The target is an Asp23/Gls24 family envelope stress response protein from Lachnospiraceae, possibly a single domain of it: MAENTFTVEEGVTVTDEVMAAIAGLAASDVEGISYIGNGLTRENISHAGASKLSKGIHIIREEDGSITVRLAVVLKYGYEVPKVCHEIQEKVKTNVTNMTGIQVKEVDIRIASVEVNSTGEQA

The starting antibody Fv, with VH and VL each numbered sequentially, is: VH: EVQLLESGGGLVQPGGSLRLSCAASGFTFSKYRMSWVRQAPGKGLEWVSAISGSGGSTYYADSVKGRFTISRDNSKNTLYLQMNSLRAEDTAVYYCAKGTIRFNFALFWGQGTLVTVSS VL: DIVMTQSPDSLAVSLGERATINCKSSQSVYSSSRGISLLAWYQQKPGQPPKLLIYWTLARASGVPDRFSGSGSGTDFTLTISSLQAEDVAVYYCQQYLTNTTTFGQGTKVEIK

The two are predicted to dock like this:
Amino acid sequence: MAENTFTVEEGVTVTDEVMAAIAGLAASDVEGISYIGNGLTRENISHAGASKLSKGIHIIREEDGSITVRLAVVLKYGYEVPKVCHEIQEKVKTNVTNMTGIQVKEVDIRIASVEVNSTGEQA
Amino acid sequence: EVQLLESGGGLVQPGGSLRLSCAASGFTFSKYRMSWVRQAPGKGLEWVSAISGSGGSTYYADSVKGRFTISRDNSKNTLYLQMNSLRAEDTAVYYCAKGTIRFNFALFWGQGTLVTVSS
Amino acid sequence: DIVMTQSPDSLAVSLGERATINCKSSQSVYSSSRGISLLAWYQQKPGQPPKLLIYWTLARASGVPDRFSGSGSGTDFTLTISSLQAEDVAVYYCQQYLTNTTTFGQGTKVEIK
């Protein structure tokens, strides 16, 4: 099936699904993230299907050839939310560009929840 | 269309020398890392050597270090492997492989040239 | 050097069934600057040179059928052929390319049962 693709370099192309996996892996490497979307973690992203990836990671193509990445995340208890989100944004921008050469215009983060501590208190 | 054509293989006695060539076409040769990978008869793949697009960096497997020299002539779109002090265990099909600009995996492979080291 | 170990050494699978090949590295092949494990898979049919199937652990090379997929993390990687076809009879190799002295696994032969 013909799919929308990004040309990384001559002879190397990637699909939106692969781009989402790359972005998700980058985000999952940041301390303070629990999971993305409906349970995506660093350990399971590489064998998640397109359906599961799309529950938490959206790749938006910009007219100038750049992309915007939208992430739905669940954060761990006890981390500073603005700091974790900044780290996610920087890691995703850096890793996607280093991997593909494609510029990331924006990383939009939606915080679906923050995990409660072992006593049930919200942070 | 990317094409890679190896030549220079043949029969040689232990201690002898051979020079392999790989003629490249269909891409901007000087941009790409190139490598040699060999396969002894009935055996698996063994990486041998790699060279950066400019020729400024070279890398060798321990099994060939000091005996083999990789080089390239970007004006002729040709990759070379000078093999000296050949041993029976160097007997293999030698493949030329084109890398990518950003990564060290082998995107395209030639057909290979057979080197036999035997008395 | 990073040692790549494949299992099994050979595999017989009925046409249309799933084939699974494992590859384990002696140390992590994850690139923090790239955000992914630098792991590739190659197919070599009898009498032919190798052909790239998968790079970046999970990306199919151009022209590779959808039945081929790659996955894994850390040191454990898998190549899956979801529905084996007759033309898939080959030896399959994994490769790490994190370091400039790249290394291959020993190969896994896939045959029709």
């Amino acid at each position: 099936m013909a799919e929308n693709t990004f040309t990384v370099e001559e002879g190397v192309t990637v699909t939106d699904e692969v781009m989402a996996a790359i972005a998700g892996l980058a985000a999952s490497d940041v301390e303070g993230i629990s999971y993305i979307g409906n349970g995506l973690t660093r350990e399971n992203i590489s064998h998640a299907g397109a359906s599961k990836l799309s529950k938490g990671i959206h790749i938006i193509r910009e007219e100038d050839g750049s992309i915007t990445v939208r992430l739905a995340v669940v954060l761990k208890y006890g981390y500073e939310v603005p700091k974790v989100c900044h780290e996610i944004q920087e890691k995703v921008k850096t890793n996607v560009t280093n991997m593909t050469g494609i510029q990331v215009k924006e990383v939009d983060i939606r915080i679906a929840s923050v995990e409660v501590n072992s006593t049930g208190e919200q942070a | 269309e990317v094409q890679l054509l190896e030549s220079g293989g043949g029969l040689v006695q232990p201690g002898g020398s051979l020079r392999l060539s790989c003629a490249a076409s269909g891409f901007t040769f000087s941009k790409y890392r190139m490598s040699w990978v060999r396969q002894a008869p009935g055996k698996g793949l063994e990486w041998v050597s790699a060279i950066s697009g400019s020729g400024g960096s070279t890398y060798y497997a321990d099994s060939v270090k000091g005996r083999f020299t990789i080089s390239r002539d970007n004006s002729k779109n040709t990759l070379y492997l000078q093999m000296n002090s050949l041993r029976a265990e160097d007997t293999a099909v030698y493949y030329c492989a084109k890398g990518t600009i950003r990564f060290n995996f082998a995107l395209f492979w030639g057909q290979g040239t057979l080197v036999t080291v035997s008395s | 050097d990073i040692v790549m170990t494949q299992s099994p050494d050979s595999l017989a699978v009925s046409l249309g069934e799933r084939a699974t090949i494992n590859c384990k590295s002696s140390q992590s092949v994850y690139s923090s600057s790239r955000g992914i494990s630098l792991l590739a898979w190659y197919q070599q049919k009898p009498g032919q040179p190798p052909k790239l199937l998968i790079y970046w652990t999970l990306a199919r090379a151009s022209g590779v059928p959808d039945r081929f997929s790659g996955s894994g993390s850390g040191t454990d990687f898998t190549l899956t052929i979801s529905s084996l076809q007759a033309e898939d009879v080959a030896v399959y190799y994994c490769q790490q390319y994190l370091t400039n002295t790249t290394t291959f696994g020993q190969g896994t032969k896939v045959e029709i049962k």

Every structure and outcome here comes from computation, and nothing has been measured.

The first design combines VL Y55→V and VL A59→G, and is predicted to impair binding severely. In the starting template, Y55 rests against target V12 and hydrogen-bonds to the backbone of target T13, while A59 meets target V18. Valine cannot make that side-chain bond and glycine has no methyl to offer, so either could be responsible. The new complex is too uncertain to inspect.

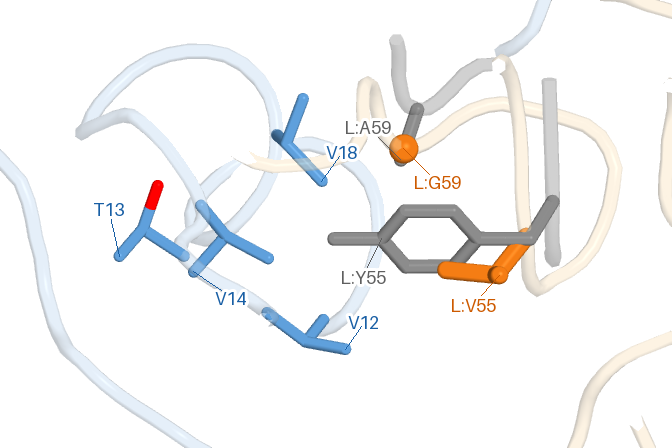
VL Y55→V and A59→G beside target V12, T13, V14 and V18, with old side chains gray, new ones orange and target residues blue. Only one of the repeated predictions is pictured each time, with dashes for its possible hydrogen bonds; the text counts only contacts that most of the models share.

VH R102→Y is computed to be highly unfavorable. This CDR-H3 arginine hydrogen-bonds through its backbone to target E9, and the tyrosine design has no reliable placement. Tyrosine keeps the same backbone groups, so that bond alone does not explain the loss. A positive, flexible side chain may suit this acidic neighborhood better.

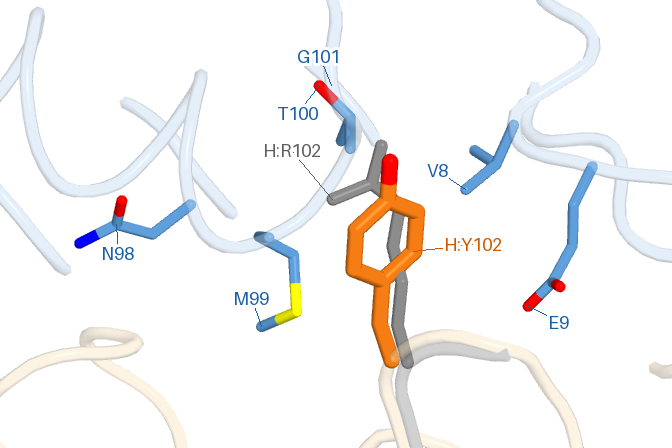
VH R102→Y with target V8, E9 and N98 through G101.

Next comes VL L58→H, predicted to be strongly deleterious. In CDR-L2, leucine lies against target V18, A21 and S46, a largely nonpolar patch. A rigid, polar ring plausibly fits it poorly, although the model cannot settle on a binding arrangement.

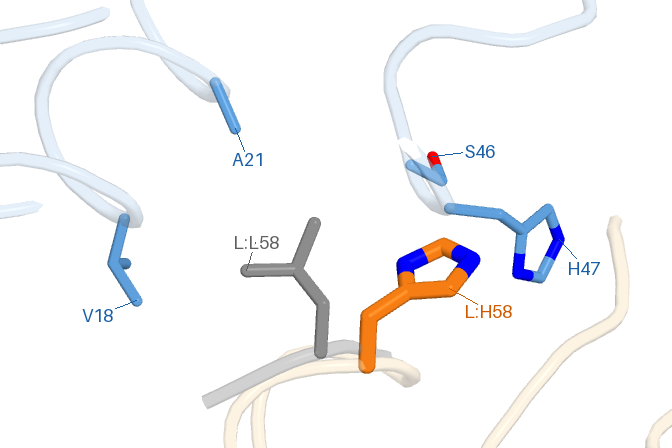
VL L58→H with target V18, A21, S46 and H47.

Together, VH I101→H, VH R102→E and VL I36→L are predicted to impair binding. I101 leans on target E9, both VH residues bond to E9 through their backbones, and I36 touches target L25 and M99. Glutamate might repel E9, but without a dependable structure the three replacements cannot be told apart.

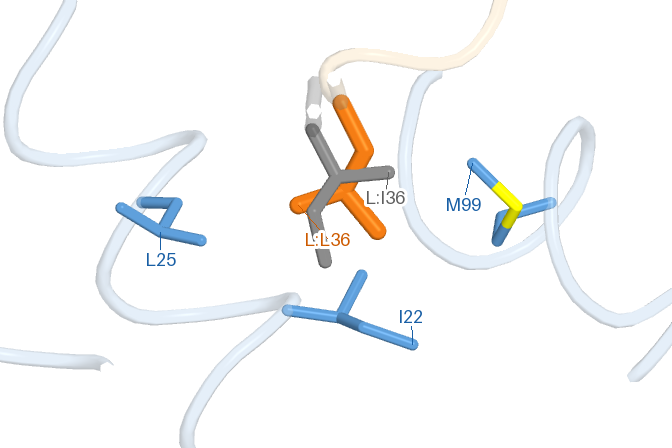
VL I36→L with target I22, L25 and M99.

The replacement VL L39→V is predicted to be beneficial. Neither leucine nor valine makes a lasting contact with the target, so the contacts do not explain the gain. The smaller side chain may alter how CDR-L1 is supported. This design becomes the template.

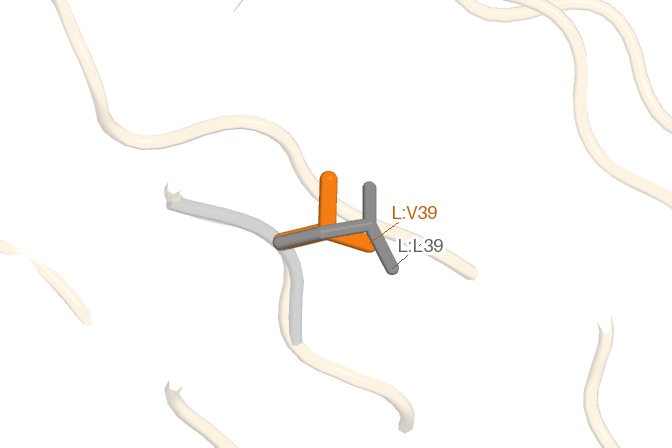
VL L39→V, with no target residue near enough to draw.

With VL R34→K, predicted binding is essentially unchanged. Arginine in the current template contacts target M99. Lysine contacts both N98 and M99, and VL Y30 gains a contact with target R42. Either long, positive side chain seems to serve, and extra contacts need not mean a better design. The template keeps arginine.

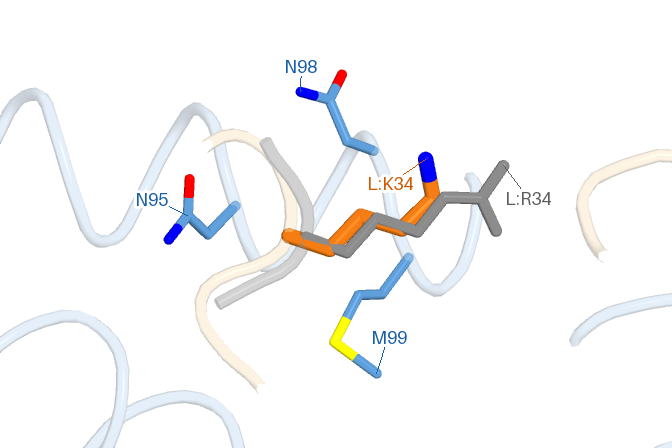
VL R34→K with target N95, N98 and M99.

Pairing VL V29→I with VL T102→V is predicted to be neutral. These positions, in CDR-L1 and CDR-L3, have no persistent target contact before or after. Both replacements preserve a β-branched shape, which may be why they are tolerated. Neither is adopted here.

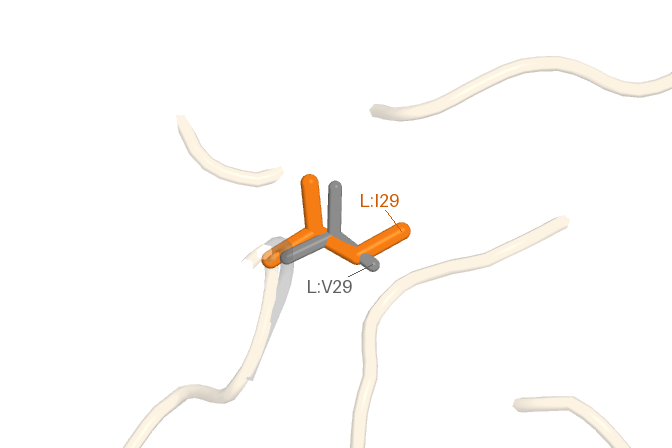
VL V29→I, with no target residue within drawing range.

A design carrying VH F27→Y, VH T100→A and VL L58→H is computed to be very unfavorable. F27 only grazes target E10, and T100 brushes target E9 and V12, whereas L58 sits firmly against target V18, A21 and S46. No trustworthy complex emerges. Histidine at 58 was damaging alone on the earlier template and could suffice here, leaving the VH replacements unjudged.

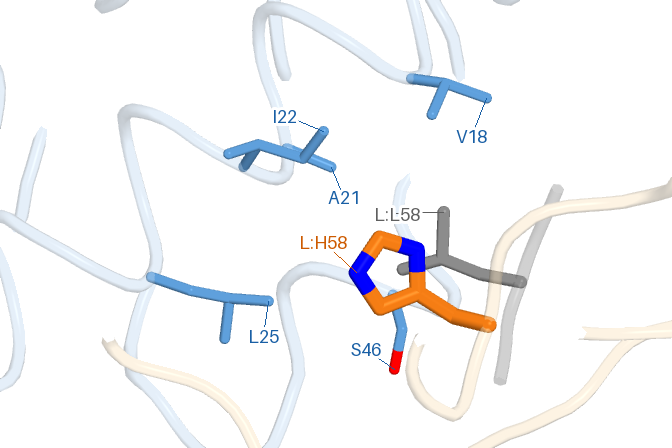
VL L58→H with target V18, A21, I22, L25 and S46.

For VH F27→W, VL S32→N and VL A59→V, the prediction is a large loss of binding. F27 lightly touches target E10, S32 skims target K91 and N95, and A59 rests on target V18. Each replacement adds bulk, so crowding is possible, but the unresolved complex does not show where.

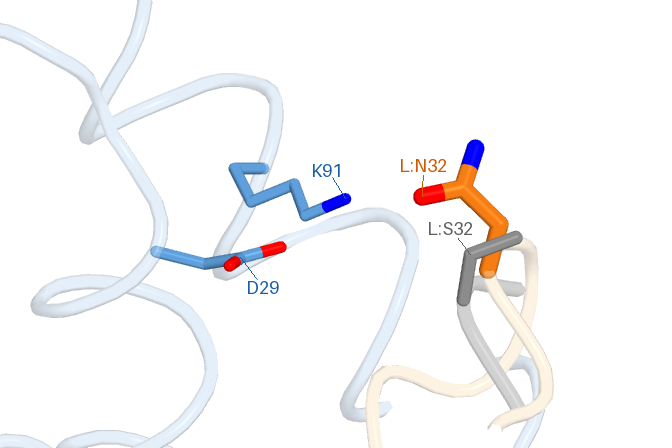
VL S32→N with target D29 and K91.

Combining VH T100→N with VL R34→L is predicted to impair binding sharply. T100 has only marginal contact with target E9 and V12, while R34 lies along target M99. Leucine gives up the reach and charge that lysine preserved. That may matter, though asparagine could also be at fault and the new contacts cannot be read with confidence.

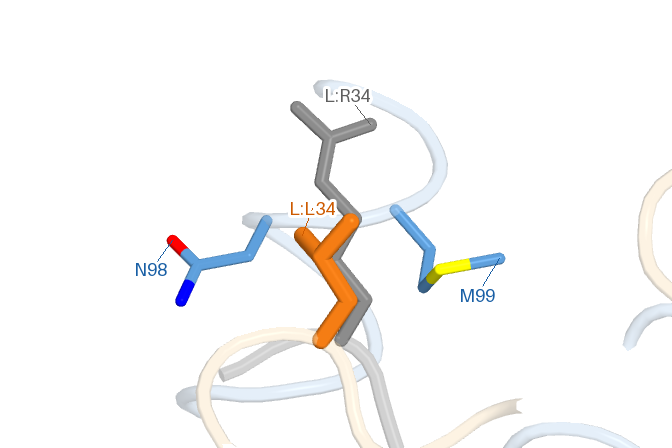
VL R34→L with target N98 and M99.

VH F103→W, VL I36→Y and VL Y55→N are jointly predicted to be highly deleterious. F103 and I36 both meet target M99, with I36 also reaching L25, and larger rings could crowd this shared surface. Asparagine is probably too short to reproduce the hold of Y55 on target V12 and T13. These remain guesses, since the binding geometry is uncertain.

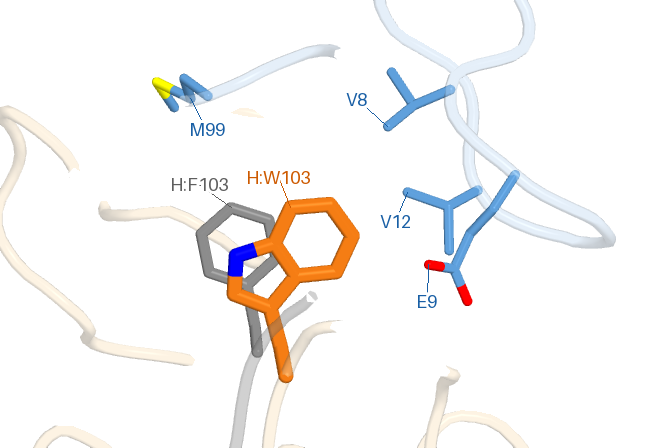
VH F103→W with target V8, E9, V12 and M99.

Making VL R34→K alongside VL W56→M is predicted to improve binding. Tryptophan in CDR-L2 spans target V8, V14, V18, I22 and M99, while methionine keeps only V14 and M99. VH F103 now reaches V8, and lysine again adds target N98, with VL Y30 meeting target R42. Because lysine alone was neutral, the gain points to methionine or to the pairing. A flexible hydrophobic chain may let its neighbors settle better than the broad ring does. Both replacements enter the template.

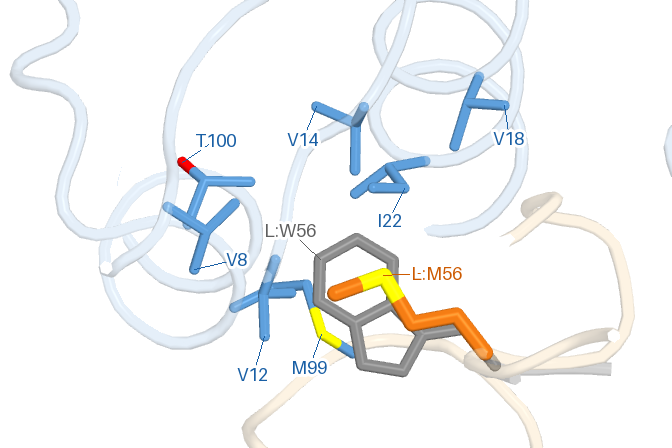
VL W56→M with target V8, V12, V14, V18, I22, M99 and T100.

On its own, VL V29→I is computed to make little difference. Neither residue steadily engages the target. Neighboring VL Y30 loses its contact with target R42, which suggests that this contact is dispensable. The template stays as it is.

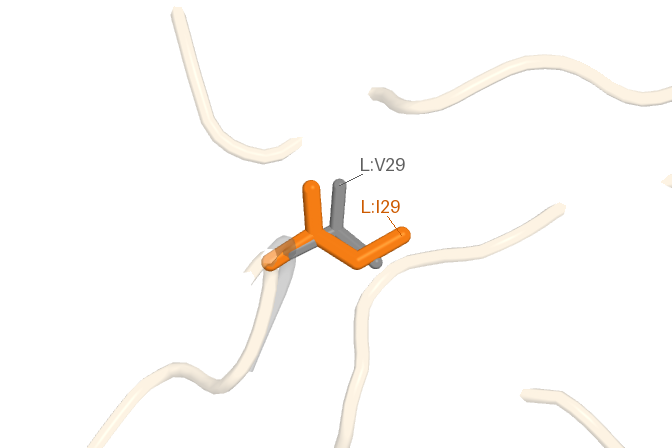
VL V29→I, with no target residue close enough to show.

The combination of VH A106→V, VL V29→I and VL S33→D is computed to be favorable. Positions 106 and 29 have no stable target contact in either form, and aspartate keeps the backbone hydrogen bond that serine made to target N98. VL Y30 again leaves target R42. These contacts do not account for the gain. Isoleucine alone was neutral, which points toward the other two or a joint effect, perhaps on loop shape. All three are carried forward.

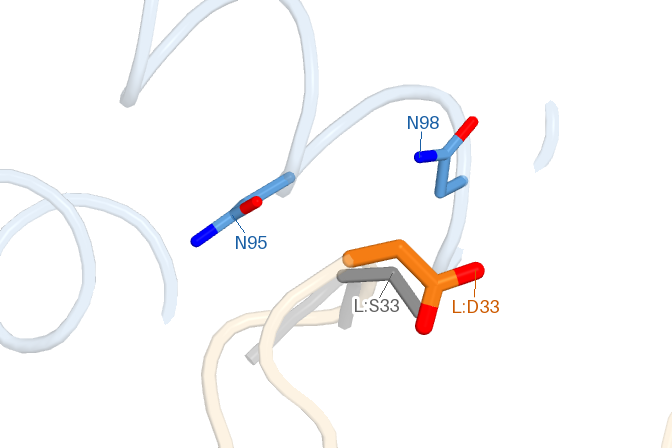
VL S33→D with target N95 and N98.

VH F103→L plus VL L58→W is predicted to weaken binding greatly. F103 bridges target V8 and M99, and L58 fits against target V18, A21 and S46. Leucine may underfill the first site, or tryptophan may overfill the second. With no credible model of the complex, neither can be singled out.

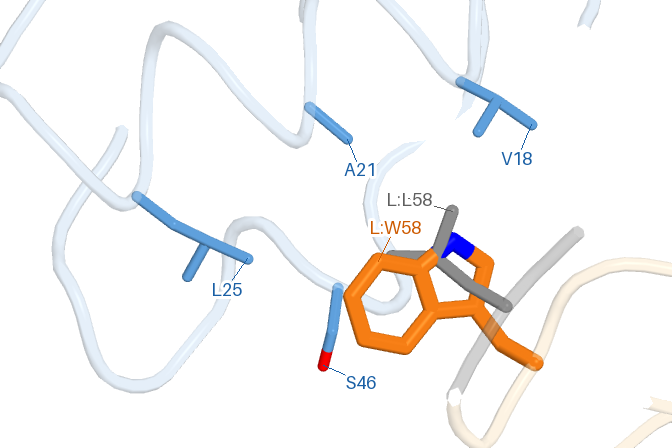
VL L58→W with target V18, A21, L25 and S46.

Introducing VH R102→D is predicted to be strongly deleterious. In this template, arginine makes its backbone bond to target E9 and also bonds to the backbone of target N98. Aspartate keeps the first, loses the second and puts a negative charge close to E9. Elsewhere, VH F105 leaves target V12, VL S32 loses its backbone bond to target K91, and VL K34 leaves N98. Repulsion probably adds to the cost, but neutral tyrosine also fared badly, so losing arginine itself seems to matter.

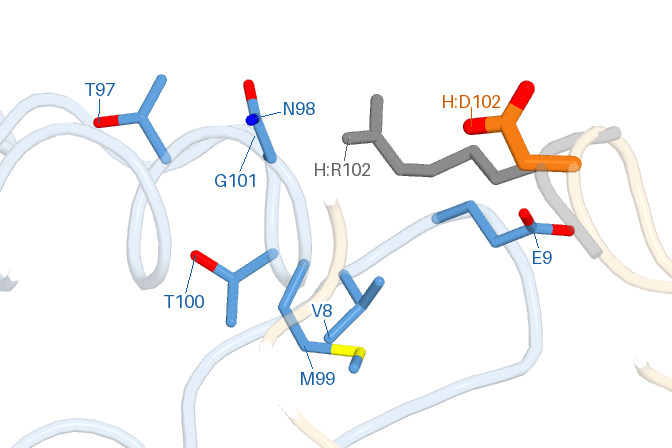
VH R102→D with target V8, E9 and T97 through G101.

A design with VH I101→Q, VH R102→S and VL K34→R is computed to be far less favorable than the template. Glutamine preserves isoleucine's contacts with target E9. Serine keeps the backbone bond to E9 and adds another hydrogen bond to it, but the link to target N98 is gone. R34 bonds to the N98 backbone and still touches target M99, while VL S32 loses target K91 and VL L58 loses target A21. The result fits a need for arginine at VH 102, though it does not isolate that replacement.

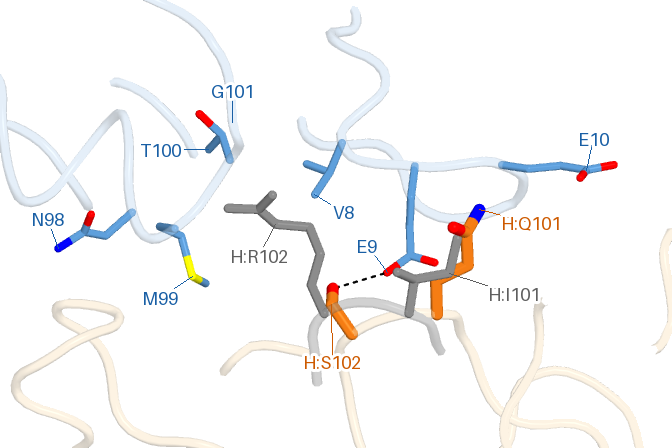
VH R102→S and I101→Q with target V8, E9, E10 and N98 through G101.

The best design carries VH A106→V and VL V29→I, S33→D, R34→K, L39→V and W56→M. It has a confidently modelled interface and is predicted to bind far better than the start. Its sequence is: VH: EVQLLESGGGLVQPGGSLRLSCAASGFTFSKYRMSWVRQAPGKGLEWVSAISGSGGSTYYADSVKGRFTISRDNSKNTLYLQMNSLRAEDTAVYYCAKGTIRFNFVLFWGQGTLVTVSS VL: DIVMTQSPDSLAVSLGERATINCKSSQSIYSSDKGISLVAWYQQKPGQPPKLLIYMTLARASGVPDRFSGSGSGTDFTLTISSLQAEDVAVYYCQQYLTNTTTFGQGTKVEIK

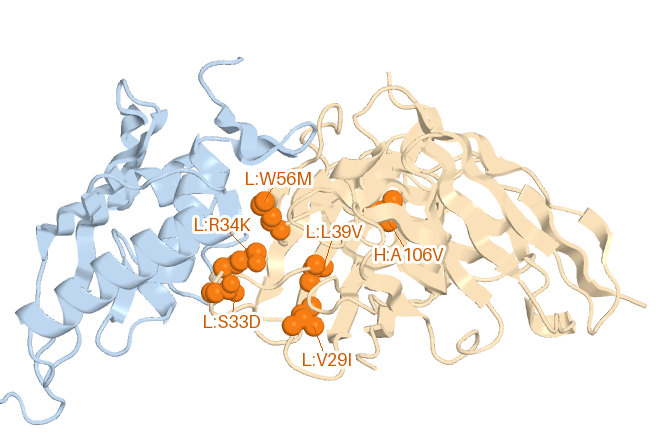
The final complex, with the target pale blue, the binder pale orange and side chains that differ from the start as orange spheres.

The predictions favor a binder that covers the target's nonpolar surface with moderately sized hydrophobic side chains. VH F103, VL I36 and VL M56 gather around target M99 and extend to V8, L25 and V14, respectively, with methionine apparently preferred to tryptophan at VL 56. VL L58 and A59 cover target V18, and the leucine also meets A21 and S46. Framework residues take part too: VL Y55 holds target V12 and T13, and VL S71 and G72 meet the target loop at S46 and H47.

On the polar side, the models favor arginine at VH 102, linking target E9 to the N98 backbone, and lysine or arginine at VL 34. Backbone bonds from VH I101 to target E9, VL S32 to K91 and VL D33 to N98 support these contacts, along with the hydrogen bond from VL Y30 to target D29.

The clearest things to avoid are replacing VH R102, especially with an acid, and putting histidine at VL 58. Changes at VH 103 and VL 36, 55 and 59 also accompanied predicted losses, but only in combinations. Conservative replacements away from direct contact, such as valine at VL 39, are worth exploring, since predicted gains can come without any new contact at the replaced position.